Designing a nanobody against an ArsC family protein from Leptonema illini

The site on this ArsC family protein from Leptonema illini poses a mixed chemical problem. Two helical stretches and their adjoining loops place acidic and basic side chains beside hydrophobic ones, so a binder must cover nonpolar surface without stranding a charge. All structures and binding effects described here come from computation alone, not measurement.

Target: MGIRLYGYRKCGTSNKAEKLFKDAGLDYEFVDITEKAPTVAFLKKVLKQAVNPDGSRSIPLAKLANPSSTTYRELNMKEKLATLKEDELLALLASHSKMIKRPVVTDGERFTVGLNEELFEKIWIKA

Starting nanobody: DVQLQASGGGSVQAGGSLRLSCVASQNIFNAKYMGWYRQVPGSQRERVALIYKKKPFYAGSVEGRFTISRDNAKNSIYLQMNNLKPEDSAVYYCRAGSDGSYWGQGTQVTVSS

A model of the two together, with the target as the first chain:
Amino acid sequence: MGIRLYGYRKCGTSNKAEKLFKDAGLDYEFVDITEKAPTVAFLKKVLKQAVNPDGSRSIPLAKLANPSSTTYRELNMKEKLATLKEDELLALLASHSKMIKRPVVTDGERFTVGLNEELFEKIWIKA
Amino acid sequence: DVQLQASGGGSVQAGGSLRLSCVASQNIFNAKYMGWYRQVPGSQRERVALIYKKKPFYAGSVEGRFTISRDNAKNSIYLQMNNLKPEDSAVYYCRAGSDGSYWGQGTQVTVSS
């Protein structure tokens, strides 16, 4: 599986990530999450396998949600993150894809969430 | 369009060295990346070495043995290959670009045991 960048064309962070890949000569496929919403199964993989900036694995679910999104406020996601179970939260993210933190980058084996240039170099360039 | 010309391939015994050169037809000072790839018949091209933001990066299989460098005055990038192994036998290609990519013609490296 090649590298896939899950993002949104109107998202500045997604555009910045694409520029990093292009500037490093790394081939990738862009996947618009508003046209092809990620599944709950995929989001579970991201939670368990995404690498943190400190090198550790498994990110907290709060890191997979974008608090700046209108949907995040409309659904009162801050409260829901504190009260709902993981599967319920992942279902909300899958049904409201603009709320998902961008970009999510994976080749099927490696996963990163958000834009961090040090992590980009460690995971995507050095591999 | 930038044209890339790779050279310096050949046959060498295991443990030997070769130096590959890649000359660009135009100034590549502002290229965002420059690198070397290799391909064995029936396989996909694999990245061997890359210069990105003036930093070199290497595939694990060649780290410590290969060194990539660039000479802006000569519009060239190089790959110094030391302690060559039979598994390094492949056609080697150079690549450079910014928003698009340019590939050189390949140069054959054959390492015999």

Numbering is sequential along each chain, rather than by an antibody scheme. Mutations always belong to the binder, and each is made in the working design, the best so far.

At the start, the binder's Tyr33 and Lys32 (CDR1) and Tyr52 and Phe57 (CDR2) rest against the target. Its Lys53 and Lys55 form salt bridges with target Glu117 and Glu121, while framework Arg47 and CDR3 Arg95 hydrogen-bond to target backbone.

Design 1. The mutations are p.Tyr52Phe and p.Arg95Glu. Tyr52 lies against target Asp23, Ala24 and Ile125; Arg95 bonds to the backbone of target Gly25 and pairs with Asp27. In summary, the pair is a predicted setback. No reliable binding arrangement emerges. Glutamate cannot donate arginine's hydrogen bond and may repel Asp27, though neither mutation is tested alone.

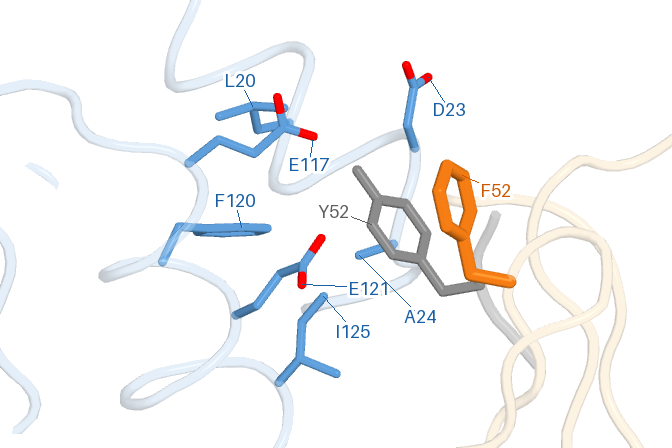
Mutation p.Tyr52Phe, overlaid on the earlier pose near target Asp23, Ala24 and Ile125, with the old side chain gray, the new one orange and target residues blue. Each close-up shows one of several predicted models, with close polar atoms joined by dashes; the description keeps to bonds found in a majority of the models.

Design 2. Here p.Tyr52Phe accompanies p.Tyr33Ser, which replaces a ring lying on target Ala24 and Gly25. The modelled interaction benefits, and this becomes the working design. Ser33 hydrogen-bonds to the backbone of target Asp23, Phe52 adds target Leu20 to its contacts, and Phe57 reaches target Glu121. The pair may allow a closer fit. Phe52's presence here also points to Glu95 as the likelier problem in design 1.

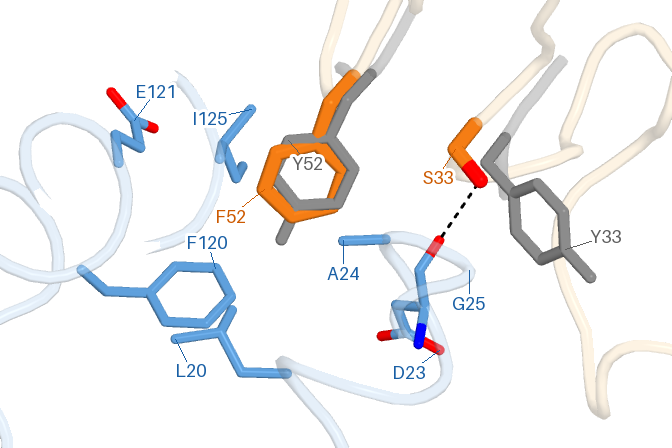
Mutations p.Tyr52Phe and p.Tyr33Ser near target Leu20, Asp23, Ala24 and Ile125.

Design 3. In CDR3, p.Gly97Ile replaces a glycine that only grazes target Asp23. The predicted affinity far exceeds that of the working design, so Ile97 is kept. It packs against Asp23, and binder Lys32 gains a salt bridge to that aspartate, although Ser33 loses its packing on target Ala24. The added bulk probably fills space and shelters the ion pair.

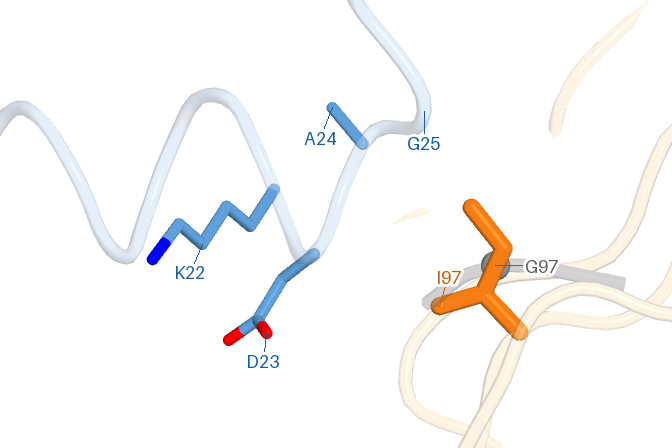
Mutation p.Gly97Ile beside target Lys22, Asp23, Ala24 and Gly25.

Design 4. Next, p.Ile97Asp puts an acid in place of the isoleucine resting on target Asp23. The variant looks like a worse binder in the model. Asp97 makes only glancing contact, and both the Lys32 salt bridge and the Arg95 backbone bond disappear. Repulsion between the two aspartates is a plausible cause.

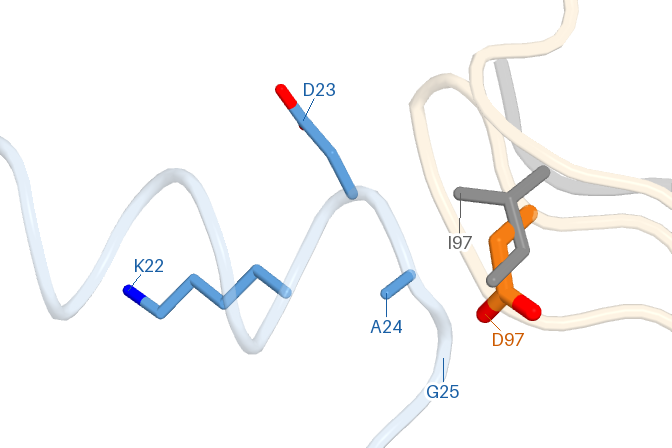
Mutation p.Ile97Asp near target Lys22, Asp23 and Gly25.

Design 5. Mutation p.Ser33Asn enlarges the residue bonded to the backbone of target Asp23. The computed verdict is a setback. Asn33 bonds to the backbones of both Asp23 and Ala24, but binder Ile97 loses its packing on Asp23. An extra hydrogen bond may not repay the disturbance of a neighbour.

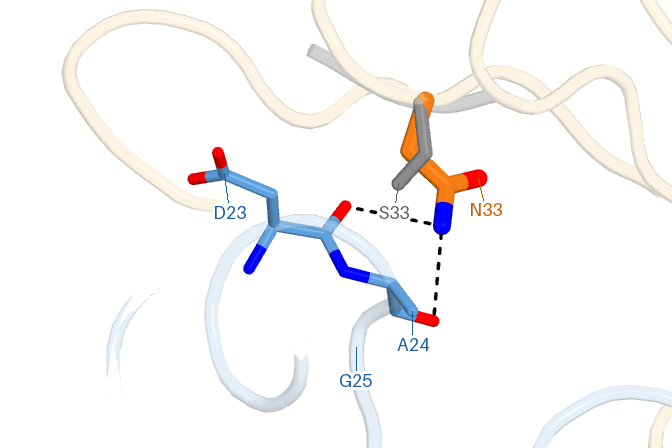
Mutation p.Ser33Asn beside target Asp23, Ala24 and Gly25.

Design 6. In CDR2, p.Phe57Tyr alters a ring lying on target Glu121 and Ile125, and p.Tyr58Gly removes one that skims Lys126 and Ala127. The predicted interaction is essentially unaffected, and the working design stands. Tyr57 contacts Ile125 and Lys126, Phe52 picks up Glu121, and binder Glu63 loses a salt bridge to Lys126. These exchanges seem to cancel.

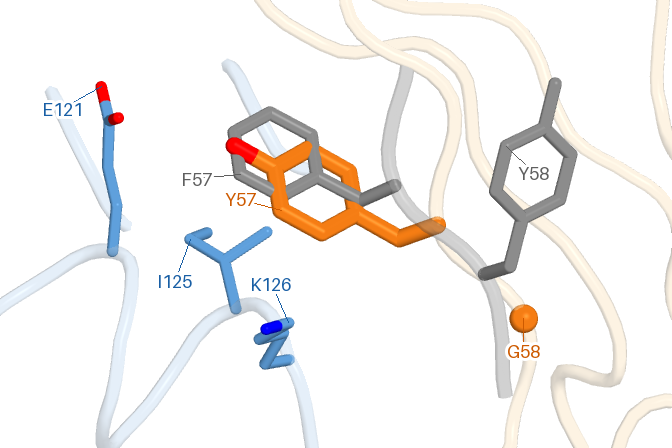
Mutations p.Phe57Tyr and p.Tyr58Gly near target Glu121, Ile125 and Lys126.

Design 7. Mutation p.Ser33Arg swaps the small hydrogen-bond partner of target Asp23 for a long cation. Predicted affinity trails far behind that of the working design. The model finds no dependable pose. Although arginine complements aspartate in charge, it probably lacks room so close to the target backbone.

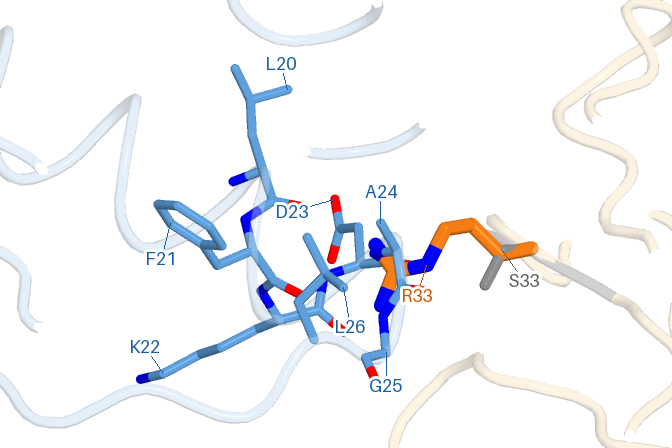
Mutation p.Ser33Arg, overlaid on the earlier pose near target Asp23, Ala24 and Gly25.

Design 8. Mutations p.Asn30Ile in CDR1 and p.Pro56Asn in CDR2 replace residues with no lasting target contact. The modelled variant looks like neither a better nor a worse binder and is set aside. The new side chains also stay off the target, which likely explains the indifference.

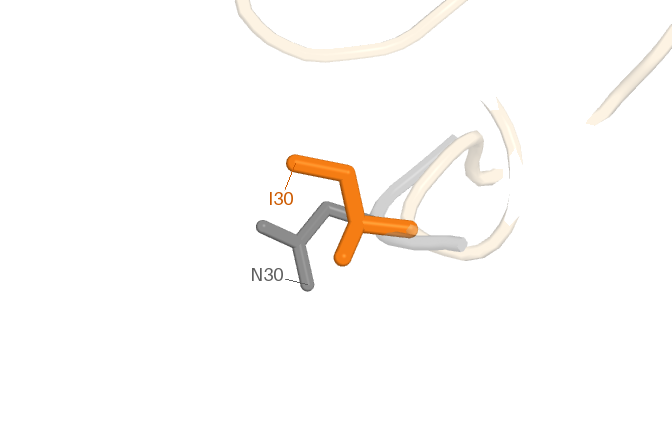
Mutation p.Asn30Ile, with no target residue close enough to draw.

Design 9. Here p.Ser33Gly removes the side chain at target Asp23, and p.Leu50Val shortens a CDR2 residue that brushes Ala24 and Ile125. Together they are a large predicted setback. Ser33's hydrogen bond is gone, as are the Lys32 salt bridge and the Arg95 bond to target Gly25, whose backbone now bonds to binder Tyr37. Trimming both residues may unseat the surrounding network.

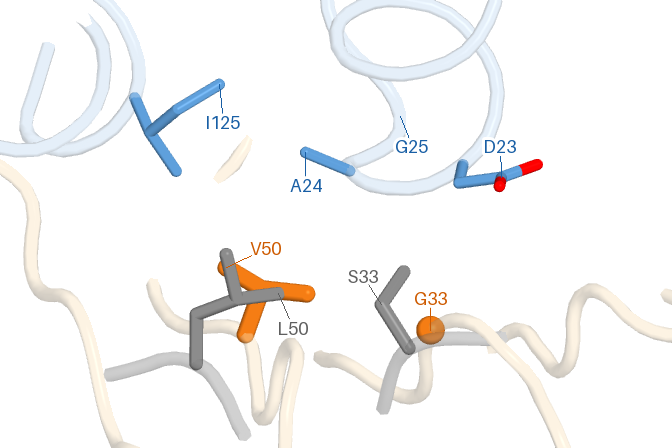
Mutations p.Ser33Gly and p.Leu50Val near target Asp23, Ala24, Gly25 and Ile125.

Design 10. Mutation p.Phe29Asp changes a CDR1 residue without steady contact, while p.Phe57Tyr again alters the ring on target Glu121 and Ile125. The computed interaction is about the same, so neither is kept. Asp29 stays off the target, Tyr57 again contacts Ile125 and Lys126, and Phe52 gains Glu121 as Lys55 loses its bridge there. Position 57 appears to accept either ring.

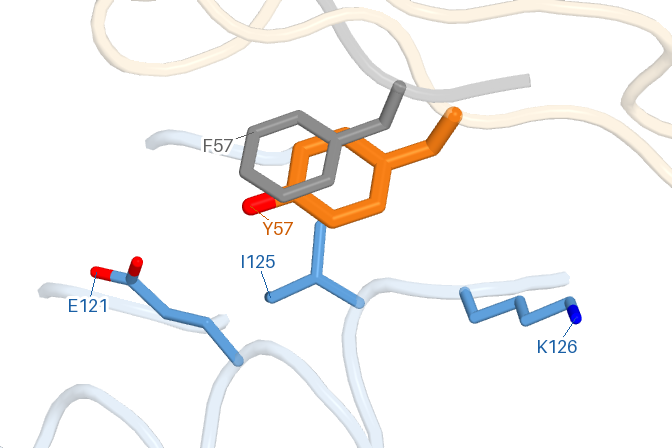
Mutation p.Phe57Tyr near target Glu121, Ile125 and Lys126.

Design 11. Mutations p.Ser33His and p.Arg95Gln replace the residues bonded to the backbones of target Asp23 and Gly25, respectively. The expected affinity falls far below the working design's. No convincing pose remains. Histidine may crowd the site and glutamine may lack reach, but their effects cannot be separated.

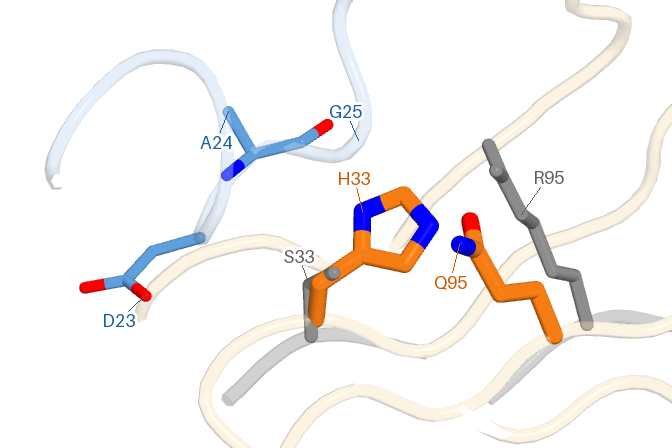
Mutations p.Ser33His and p.Arg95Gln, overlaid on the earlier pose near target Asp23, Ala24 and Gly25.

Design 12. This combines p.Ser33Gly, p.Phe52Ser, p.Phe57Leu and p.Ile97Leu. The old residues 33 and 97 engage target Asp23, and the two rings cover Ile125 and its surroundings. The variant looks like a much worse binder in the model. The pose shifts: Gly33 and Ser52 lose steady contact, the leucines only brush the target, and Lys53 parts from target Glu117. New contacts from binder Tyr37 and Gln44 apparently cannot replace the lost packing.

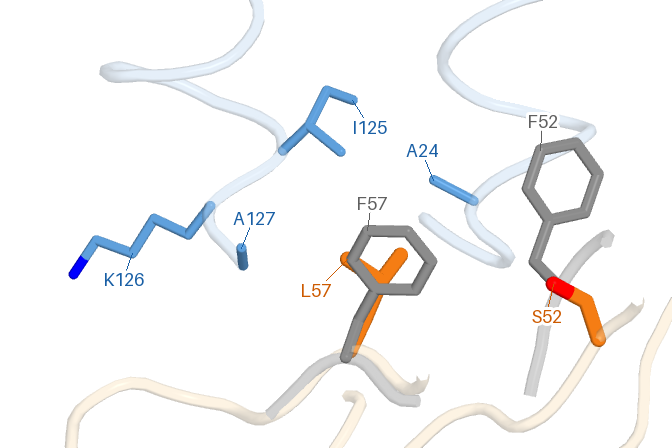
Mutations p.Phe52Ser and p.Phe57Leu near target Ala24, Ile125 and Lys126, with the old binder overlaid on the new pose.

Design 13. The mutations are p.Ser33Ile, p.Leu50Asn, p.Phe52Ile and p.Lys55Arg. They affect, in order, the bond to target Asp23, a light touch on Ala24 and Ile125, the ring spanning Leu20 to Ile125, and the Glu121 bridge. The prediction is a severe setback. With no trustworthy pose, contacts offer no explanation, though bulk at 33 and loss of the ring are reasonable suspects.

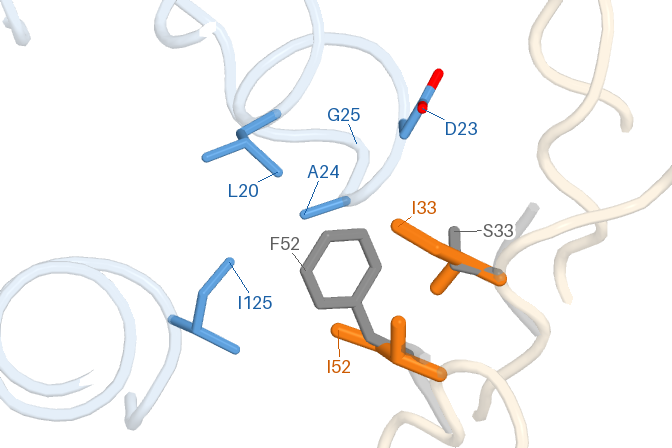
Mutations p.Phe52Ile and p.Ser33Ile, overlaid on the earlier pose near target Leu20, Asp23, Ala24 and Ile125.

Design 14. Mutation p.Lys53Arg changes the partner of target Glu117, while p.Lys54Gly, p.Pro56Asn and p.Ser101Asp replace residues without steady contact. The predicted interaction benefits, and all four enter the working design. Arg53 keeps the salt bridge and adds packing on target Leu20, and Arg95 now also rests on target Gly25. Arginine's broad head group may explain the gain, but the other three mutations could contribute indirectly.

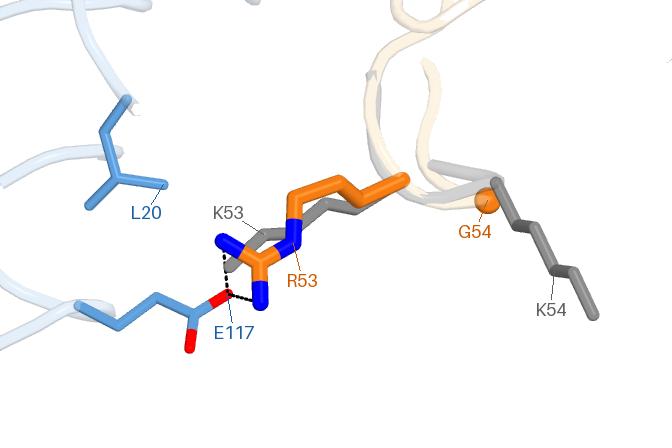
Mutations p.Lys53Arg and p.Lys54Gly near target Leu20 and Glu117.

Design 15. This combines p.Lys32Arg, p.Phe52Leu, p.Arg95His and p.Ile97Val. Lys32 pairs with target Asp23, Phe52 spans Leu20 to Ile125, Arg95 bonds to Gly25, and Ile97 now only skims Lys22 through Gly25. Modelled affinity trails that of the working design. Arg32 keeps the bridge and Val97 packs on Asp23, but Leu52 loses Leu20 and Ile125, His95 loses the backbone bond, and Arg53 switches from target Glu117 to Asp23. The shorter reach at 52 and 95 may be responsible.

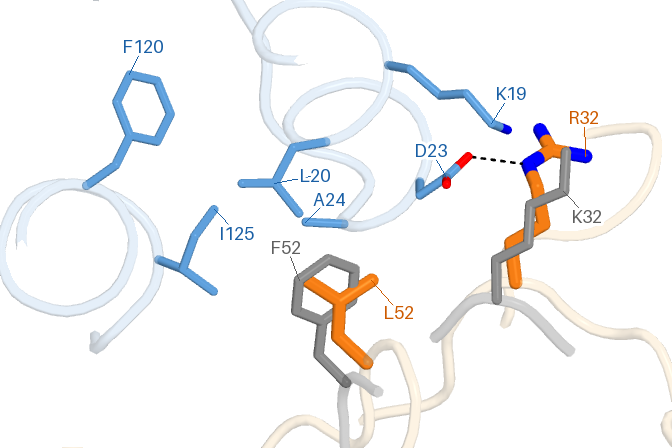
Mutations p.Phe52Leu and p.Lys32Arg near target Lys19, Leu20, Asp23 and Ile125.

Design 16. Mutation p.Arg95Asp reverses the charge of the residue that bonds to and rests on target Gly25. The variant looks like a far worse binder by prediction. Asp95 makes no lasting contact. It is probably too short, and a carboxylate cannot donate a hydrogen bond to a backbone carbonyl.

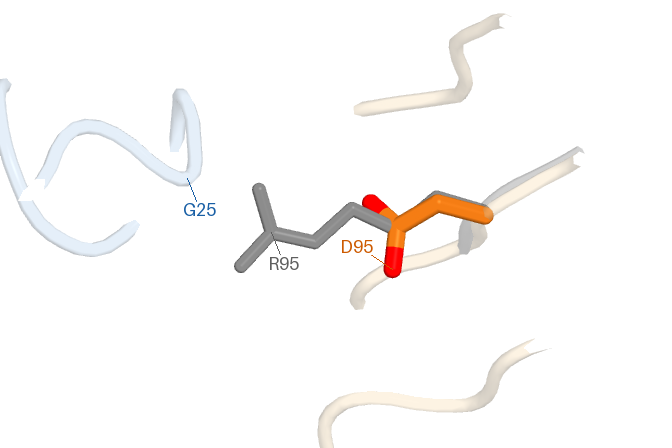
Mutation p.Arg95Asp near target Gly25.

The best overall is design 14, carrying p.Tyr33Ser, p.Tyr52Phe, p.Lys53Arg, p.Lys54Gly, p.Pro56Asn, p.Gly97Ile and p.Ser101Asp. It is predicted to bind far better than the start, with moderate confidence in the modelled interface.

Final nanobody: DVQLQASGGGSVQAGGSLRLSCVASQNIFNAKSMGWYRQVPGSQRERVALIFRGKNFYAGSVEGRFTISRDNAKNSIYLQMNNLKPEDSAVYYCRAISDGDYWGQGTQVTVSS

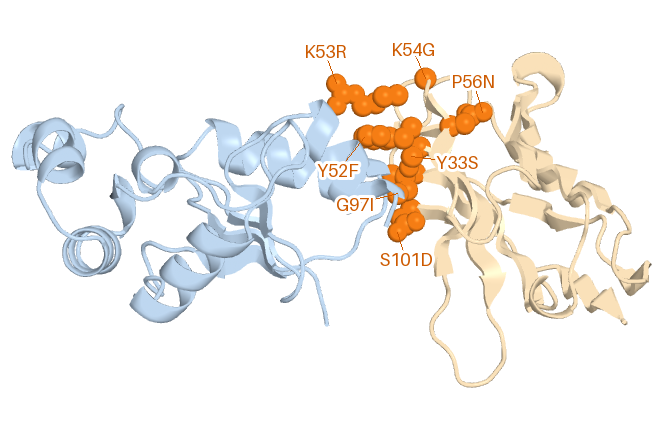
The final complex, with the target pale blue, the binder pale orange and side chains that differ from the start as orange spheres.

The predictions favor a binder that grips the target's Asp23 to Gly25 backbone with a small serine at 33 and a long arginine at 95. Beside them, they favor isoleucine at 97 over glycine or aspartate, although its direct contact is light in the final model. Aromatic rings at binder positions 52 and 57 cover the nonpolar patch of target Leu20, Ala24 and Ile125. Around it, binder Lys32, Arg53 and Lys55 meet target Asp23, Glu117 and Glu121, while framework Arg47 and Glu63 engage target Ile125 and Lys126.

The predictions disfavor enlarging Ser33 and placing acids at 95 or 97. Designs with glycine at 33 or a nonaromatic residue at 52 also fare poorly, though always alongside other mutations. Binder positions 29, 30, 56 and 58 appear tolerant of the substitutions tried.